The target is a DUF6883 domain-containing protein from Bacillota, shown here as a sequence that may be only one domain of it. The binder is a nanobody of 118 residues, and both chains are numbered sequentially from their first residue.

Target sequence: MGTGYSGNYTNTKGSNTPVSKTGDVRYSHKKTVDYLLNPNHPQGGSKAKFMKDVLGYTQKDAKLFHKNVVSAIQGKTPDKTTTSQYGTKHTYNTELISKSGAKVKANVVVVIQRDNGRTTYKIVTVYPGKKD

Starting nanobody: QVQLVESGGGLVQPGGSLRLSCVASGFTSGIVWDNWFRQAPGKEREFVAGVVSSSDRTYYADSVKGRFTVSRDDAKNTVYLQMNSLKPEDTGVYYCKRFDSDTLEDLWGQGTQVTVSS

This is the structural model for those sequences.
Amino acid sequence: MGTGYSGNYTNTKGSNTPVSKTGDVRYSHKKTVDYLLNPNHPQGGSKAKFMKDVLGYTQKDAKLFHKNVVSAIQGKTPDKTTTSQYGTKHTYNTELISKSGAKVKANVVVVIQRDNGRTTYKIVTVYPGKKD
Amino acid sequence: QVQLVESGGGLVQPGGSLRLSCVASGFTSGIVWDNWFRQAPGKEREFVAGVVSSSDRTYYADSVKGRFTVSRDDAKNTVYLQMNSLKPEDTGVYYCKRFDSDTLEDLWGQGTQVTVSS
């Protein structure tokens, strides 16, 4: 289980700062298993269905899913930044590697966090990308 | 501000068909993902079907695949759920939900009742 986020990220201003290390994106087993990969979730079930049917990830793949999502955004500049009273979020228009190895267009959303003075990130959601 | 209004629910016999509509008032410029969820009495809300605005890609719960078809009419800002071969187990309140990539927020409609019974 990942450790909790300490929650104050108002100091990260609209910056397009890249995620530089895989450890910067904190793993939450509960969020990943119970929400992101849970097709039965009463709010997130539709997105989890995308993760399962198109990308092949089930709840048993939680750590692999996290690793592959982080790899898809590492070193990239966010395509969009959204700021609200709930924090600053970065959206990455990217390609995810499916469990079978296929590249699939998808959007990854992370929220910026502060953890003992360090900037860290947490995956908020993943949703399908545009087709060309 | 955007609102979602569902319609088309009603009482239908097993084996029958029904078409639900969800009209969105207001405009969005991002990718929208429109979904149908349903809730039977005493149960949690569950995903039924969804469609993404940018790709015509559709997603279905296993329990409805082959019987239900979700679609969009972009000009009317409307999403439809065509429900065929209805079963008593399909009874519930059907909700429209929109995820909007610009706001990163979900918006829910108020629901429409579908009752499948003799």

Where does the nanobody sit? In the starting model it covers a patch rich in lysine. The target's Pro42, Gln43 and Gly45 lie in a loop at one edge, Ser46, Lys47, Lys49 and Phe50 follow in a helix, and Lys80, Lys89, Val109 and Tyr127 come from strands. The binder reaches this patch with its three CDR loops and part of its framework. Both the structures and the direction of every change in binding are computed predictions, and no measurement has confirmed them.

The starting nanobody is the first baseline. A variant that is predicted to improve on it becomes the next one.

## Y59W + D102E

Does the Y59W + D102E variant weaken or strengthen the predicted association of the binder with the target?

It weakens it, by a wide margin, and the baseline stays. In the baseline, Tyr59 in CDR2 rests against the target's Phe50, while Asp102 in CDR3 forms a salt bridge with the target's Lys80. The variant has no reliably modelled interface, so its new contacts can't be read. Glutamate keeps the negative charge and tryptophan keeps an aromatic ring, but both are larger, which may be hard to fit. The pair doesn't say which swap does the harm.

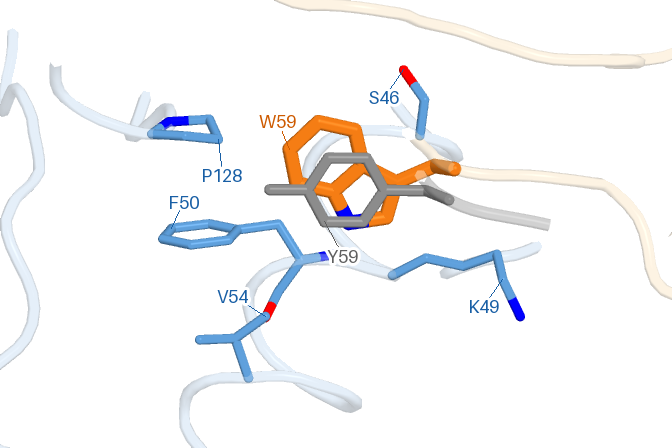
Y59W in close-up, with the old side chain gray, the new one orange and the target's Ser46, Lys49, Phe50, Val54 and Pro128 blue. Here and below, any dashes link polar atoms that lie close in one sampled model; the description keeps to bonds found in a majority of the models.

## D102L

Is D102L, alone this time, expected to be affinity-enhancing or affinity-reducing?

It is expected to be reducing, again by a wide margin, so the baseline is unchanged. Asp102 is the binder's partner for the target's Lys80. Leucine carries no charge and can't form that salt bridge, which probably accounts for much of the loss. The model doesn't settle on a dependable placement for this variant either.

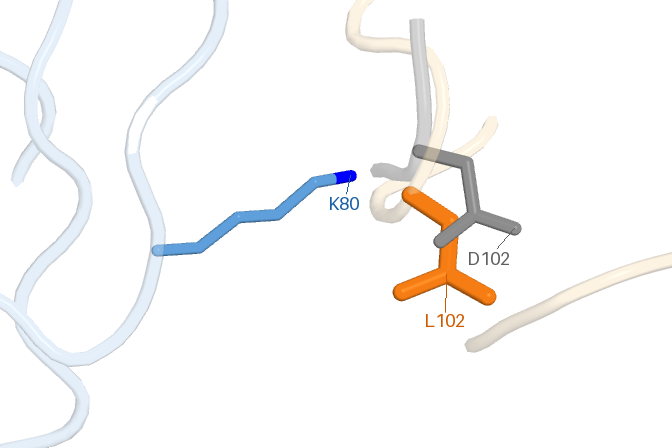
D102L in close-up, with the target's Lys80.

## Y59F

I'd be very thankful if you could tell me whether the Y59F variant loses or gains predicted affinity relative to the baseline.

It gains, clearly, and it becomes the new baseline. The swap removes only a hydroxyl group from CDR2. Tyr59 touches the target's Phe50 alone, whereas Phe59 touches Lys49, Phe50, Val54 and Pro128. A likely reason is that the less polar ring is better suited to a pocket with this much greasy surface.

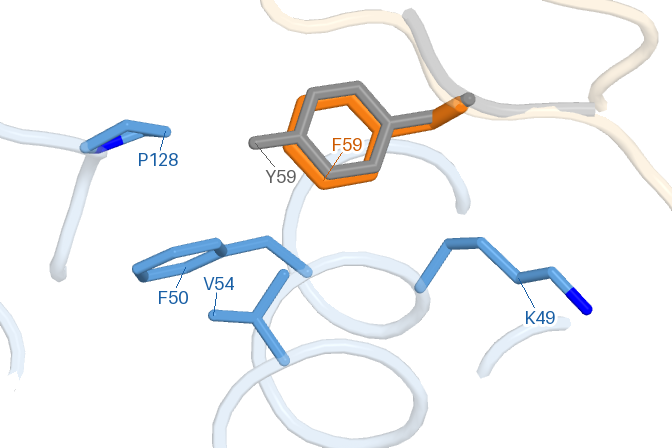
Y59F in close-up, with the target's Lys49, Phe50, Val54 and Pro128.

## W33L + S54N

Does the W33L + S54N variant weaken or strengthen the predicted association?

It strengthens it, clearly, and both swaps are carried forward. Leu33 in CDR1 keeps the contacts with the target's Lys47, Tyr127 and Pro128 but gives up those that Trp33 makes with Ser46 and Phe50. In CDR2, Ser54 touches the target's Lys130, and Asn54 has no steady contact at all. Nearby, the binder's Asn35 now hydrogen-bonds to the backbone of the target's Ser46, Phe37 reaches Gly45 and Phe59 reaches Ser46. Perhaps the smaller leucine lets its neighbors settle closer, though the two swaps are not separated.

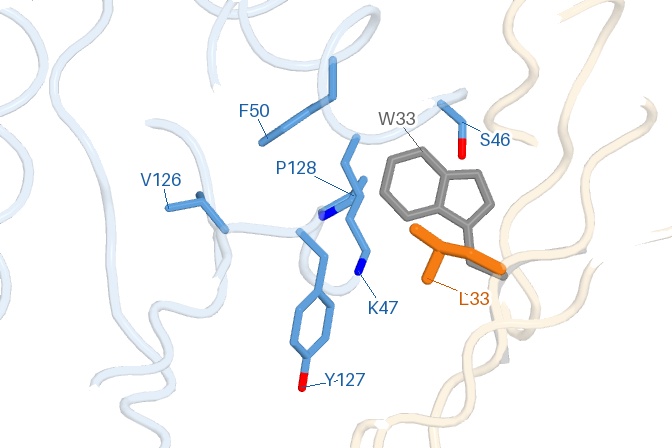
W33L in close-up, with the target's Ser46, Lys47, Phe50, Val126, Tyr127 and Pro128.

## R57K

Is R57K expected to be affinity-enhancing or affinity-reducing?

It is expected to be strongly reducing, and the baseline holds. Arg57 in CDR2 lies against the target's Phe50, and Lys57 keeps no steady contact with the target. The positive charge is the same in both, so charge alone can't be what matters here. Arginine's larger, flatter end group is probably the better match for an aromatic ring.

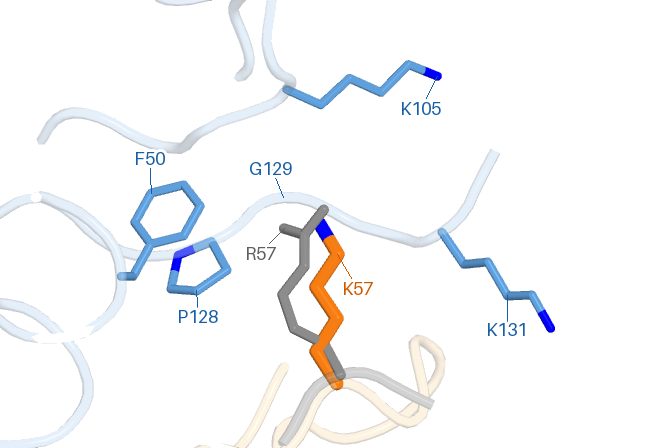
R57K in close-up, with the target's Phe50, Lys105, Pro128, Gly129 and Lys131.

## G50R + L104E

Could you tell me whether the G50R + L104E variant loses or gains predicted affinity relative to the baseline?

It loses a great deal, and the baseline stays. Gly50, in CDR2, only grazes the target's Ser46. Leu104, in CDR3, packs against the target's Lys89 and Val109. The variant's interface isn't modelled with confidence. One swap puts a long, positively charged side chain near a lysine-rich helix, and the other puts a charge where leucine met Val109. Either could plausibly hurt, and the pair can't tell them apart.

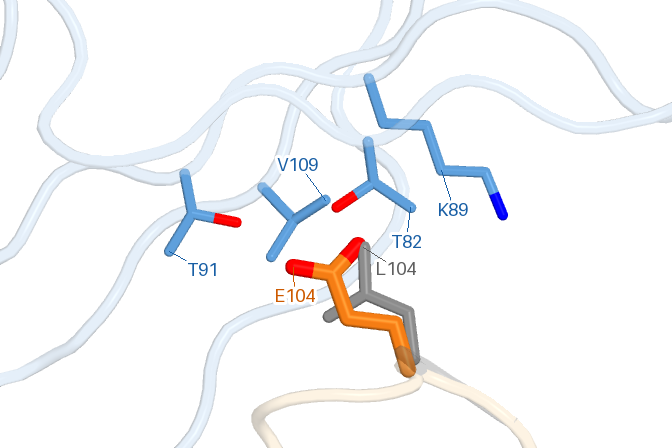
L104E in close-up, laid onto the earlier design's pose, with the target's Thr82, Lys89, Thr91 and Val109.

## F59Y + L104V

Does the F59Y + L104V variant, which brings back the original tyrosine, weaken or strengthen the predicted association?

It weakens it greatly, so Phe59 and Leu104 remain. Tyr59 still touches the target's Ser46, Lys49 and Phe50 but loses Val54 and Pro128. Val104 keeps both of leucine's partners, Lys89 and Val109, and the binder's Phe99 even picks up the target's Thr125. The lost contacts at position 59 fit the earlier gain from Y59F, but the smaller valine may share the blame.

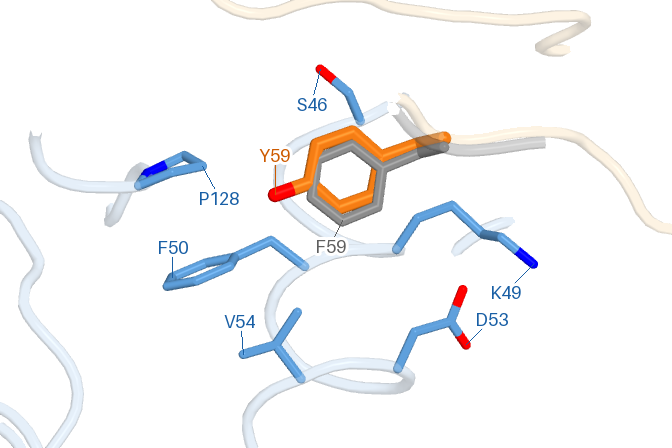
F59Y in close-up, with the target's Ser46, Lys49, Phe50, Asp53, Val54 and Pro128.

## F99E + D102Y

Is F99E + D102Y expected to be affinity-enhancing or affinity-reducing?

It is expected to be reducing, clearly though less drastically than many of the others, and the baseline stands. Both swaps are in CDR3. Phe99 packs on the target's Lys47 and Tyr127; Glu99 keeps Tyr127 and gains a salt bridge with Lys47. Tyr102 gives up the salt bridge with Lys80, touches Lys80 and Thr91 instead, and hydrogen-bonds through its backbone to Thr82. Several other contacts appear around them, and still the prediction is worse. The loss of the Asp102 charge pair may outweigh the one gained at position 99.

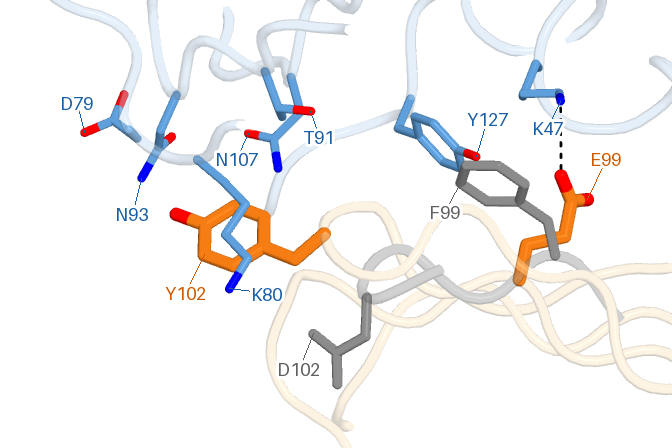
F99E + D102Y in close-up, with the target's Lys47, Asp79, Lys80, Thr91, Asn93, Asn107 and Tyr127.

## F99Q + L104Y

Would you say the F99Q + L104Y variant loses or gains predicted affinity relative to the baseline?

It loses heavily, and nothing is carried forward. Two greasy CDR3 side chains change at once: Phe99, which packs on the target's Lys47 and Tyr127, and Leu104, which packs on Lys89 and Val109. No trustworthy interface is predicted for the result. Polar glutamine is probably a poor stand-in for an aromatic ring against Tyr127, but the share due to each swap is unknown.

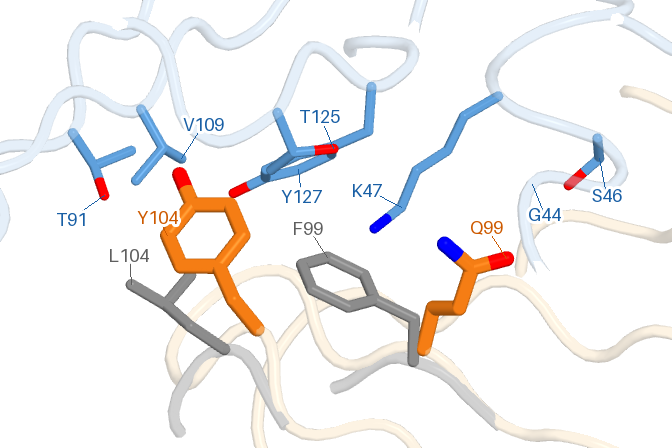
F99Q + L104Y in close-up, laid onto the earlier design's pose, with the target's Gly44, Ser46, Lys47, Thr91, Val109, Thr125 and Tyr127.

## F59Y + T103H

Does the F59Y + T103H variant weaken or strengthen the predicted association?

It weakens it by a wide margin, and the baseline is kept. Tyr59 again loses the target's Val54 and Pro128, and the binder's Val52 also lets go of Pro128. Thr103 in CDR3 had only a glancing contact with the target's Thr82, and His103 has no steady one. The added hydroxyl at position 59 is the likelier problem, since so little rested on position 103, but the pair leaves that open.

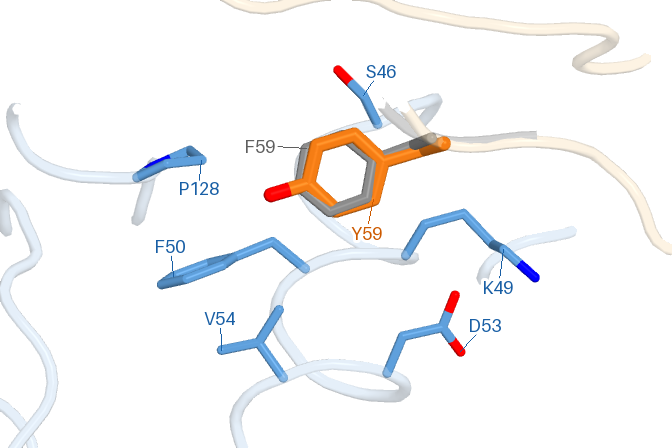
F59Y in close-up, with the target's Ser46, Lys49, Phe50, Asp53, Val54 and Pro128.

## L33S + G50D

Is L33S + G50D expected to be affinity-enhancing or affinity-reducing?

It is expected to be strongly reducing, so Leu33 and Gly50 stay. Leu33 packs on the target's Lys47, Tyr127 and Pro128, while Gly50 barely meets Ser46. The variant's pose is too uncertain to show what replaces those contacts. Serine is small and polar, so it probably can't cover the same greasy surface. What Asp50 contributes can't be separated.

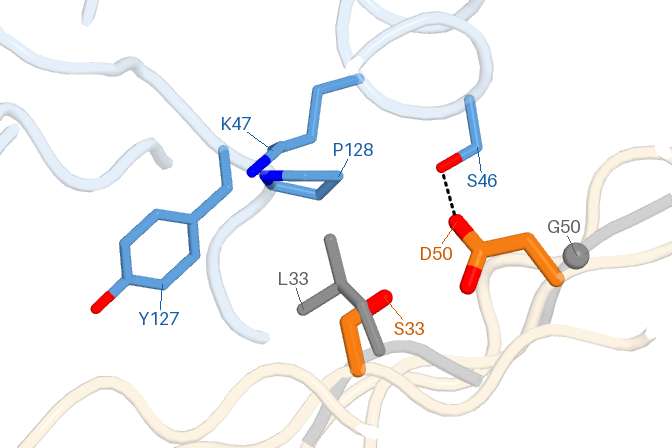
L33S + G50D in close-up, with the target's Ser46, Lys47, Tyr127 and Pro128.

## N35Y + K97N

Can anyone tell me whether the N35Y + K97N variant loses or gains predicted affinity relative to the baseline?

It loses a great deal, and the baseline doesn't move. Both original side chains hydrogen-bond to the target: Asn35 in CDR1 to Ser46, including its backbone, and Lys97 in CDR3 to the backbone of Gln43. The model can't place the variant firmly. Tyrosine is much bulkier than asparagine, and asparagine is shorter than lysine, so either bond may be lost.

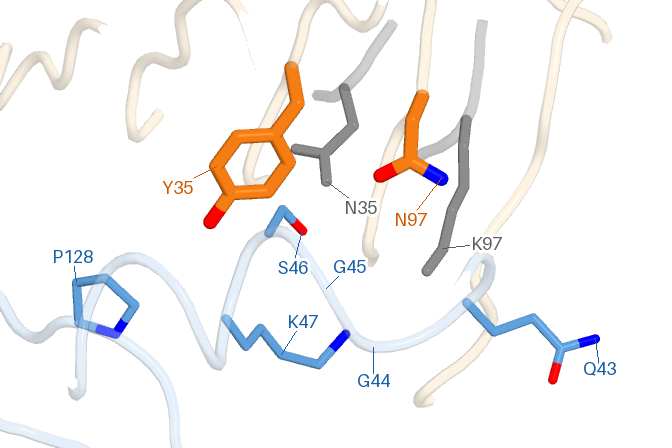
N35Y + K97N in close-up, with the target's Gln43, Gly44, Gly45, Ser46, Lys47 and Pro128.

## I31Y + S55D

Does the I31Y + S55D variant weaken or strengthen the predicted association?

It strengthens it, clearly, and becomes the new baseline. Ile31 in CDR1 only brushes the target's Asn107, Pro128 and Lys130. Tyr31 packs on Tyr127, Pro128 and Lys130 and hydrogen-bonds to the backbone of Pro128 and Gly129. In CDR2, Ser55 scarcely meets the target's Lys131, while Asp55 packs on it, and its negative charge probably suits that lysine. There are costs: Val52 loses Pro128, Phe59 loses Val54, and Arg57, now hydrogen-bonded to the backbone of Gly129, sits near the like charge of Lys131. The two swaps share the credit.

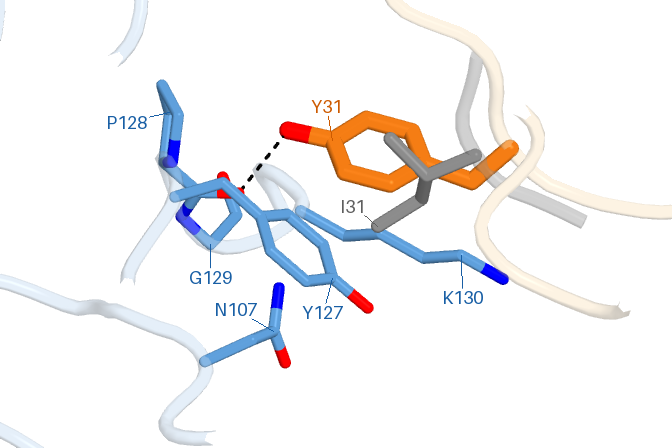
I31Y in close-up, with the target's Asn107, Tyr127, Pro128, Gly129 and Lys130.

## F99Y + L104S

Is F99Y + L104S expected to be affinity-enhancing or affinity-reducing?

It is expected to be strongly reducing, and the baseline stays. Phe99 packs on the target's Lys47 and Tyr127, and Leu104 on Lys89 and Val109. No confident interface comes back for the variant. Serine is probably too small and polar to replace leucine beside Val109. Tyr99 stays aromatic, and its own effect is hidden by the pairing.

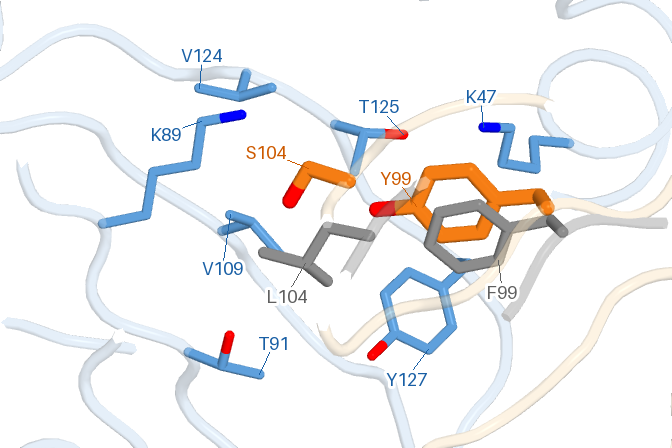
F99Y + L104S in close-up, with the target's Lys47, Lys89, Thr91, Val109, Val124, Thr125 and Tyr127.

## L104Y

And L104Y by itself: does it lose or gain predicted affinity relative to the baseline?

It loses, by a wide margin, and Leu104 remains. Yet Tyr104 keeps the contacts with the target's Lys89 and Val109 and adds a hydrogen bond to Thr91. The contacts, then, don't explain this result. A cost of fitting the larger, more polar side chain is possible, but nothing here shows it.

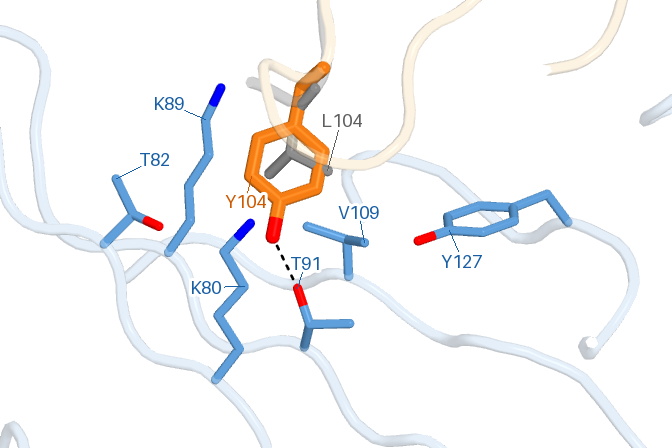
L104Y in close-up, with the target's Lys80, Thr82, Lys89, Thr91, Val109 and Tyr127.

## What this target wants from a binder

The best design overall is the last baseline, the start plus I31Y, W33L, S54N, S55D and Y59F. It is predicted to bind far better than the starting nanobody.

Final nanobody: QVQLVESGGGLVQPGGSLRLSCVASGFTSGYVLDNWFRQAPGKEREFVAGVVSNDDRTFYADSVKGRFTVSRDDAKNTVYLQMNSLKPEDTGVYYCKRFDSDTLEDLWGQGTQVTVSS

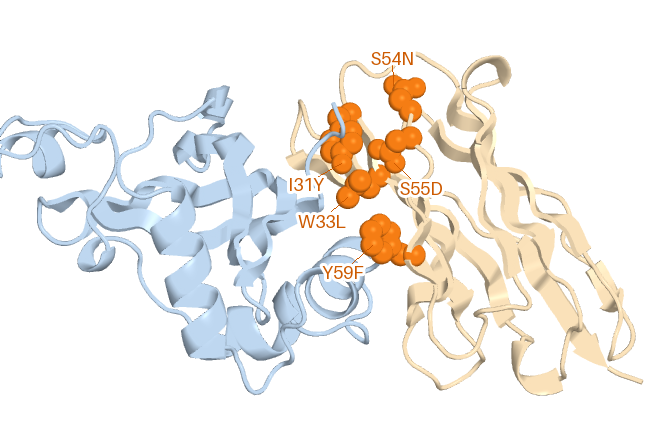
The whole final complex, with the target pale blue, the binder pale orange and the side chains that differ from the start shown as orange spheres.

So what do the predictions favor? At binder position 59, phenylalanine: Y59F helps on its own, and both variants that restore tyrosine lose, though each carries a second swap. At 104, leucine: valine, serine, glutamate and tyrosine all lose, but only tyrosine is tested alone. At 99, phenylalanine against the target's Lys47 and Tyr127: glutamate, glutamine and tyrosine all lose, always in company.

The target's lysines favor well-placed acids. Asp102 pairs with Lys80, and replacing it with leucine alone is costly. Asp62 pairs with Lys49 but is never varied. Asp55 meets Lys131 in a variant that gains, alongside Tyr31, which covers Tyr127, Pro128 and Lys130. Positive charge isn't ruled out: Arg57 is worth keeping, and lysine is a poor substitute.

Leucine at 33 looks better than tryptophan or serine, though it is never tested alone. Asn35 and Lys97 are best left in place, since changing them together is harmful. Phe37, Phe47 and Trp108 cover the loop around the target's Pro42, Gln43 and Gly45, but no variant tests them.

What should a designer avoid? Polar or charged replacements for the greasy side chains at 33, 99 and 104, bulk or charge at Gly50, and the assumption that an extra contact means tighter binding. L104Y adds a hydrogen bond and is still predicted to be much worse.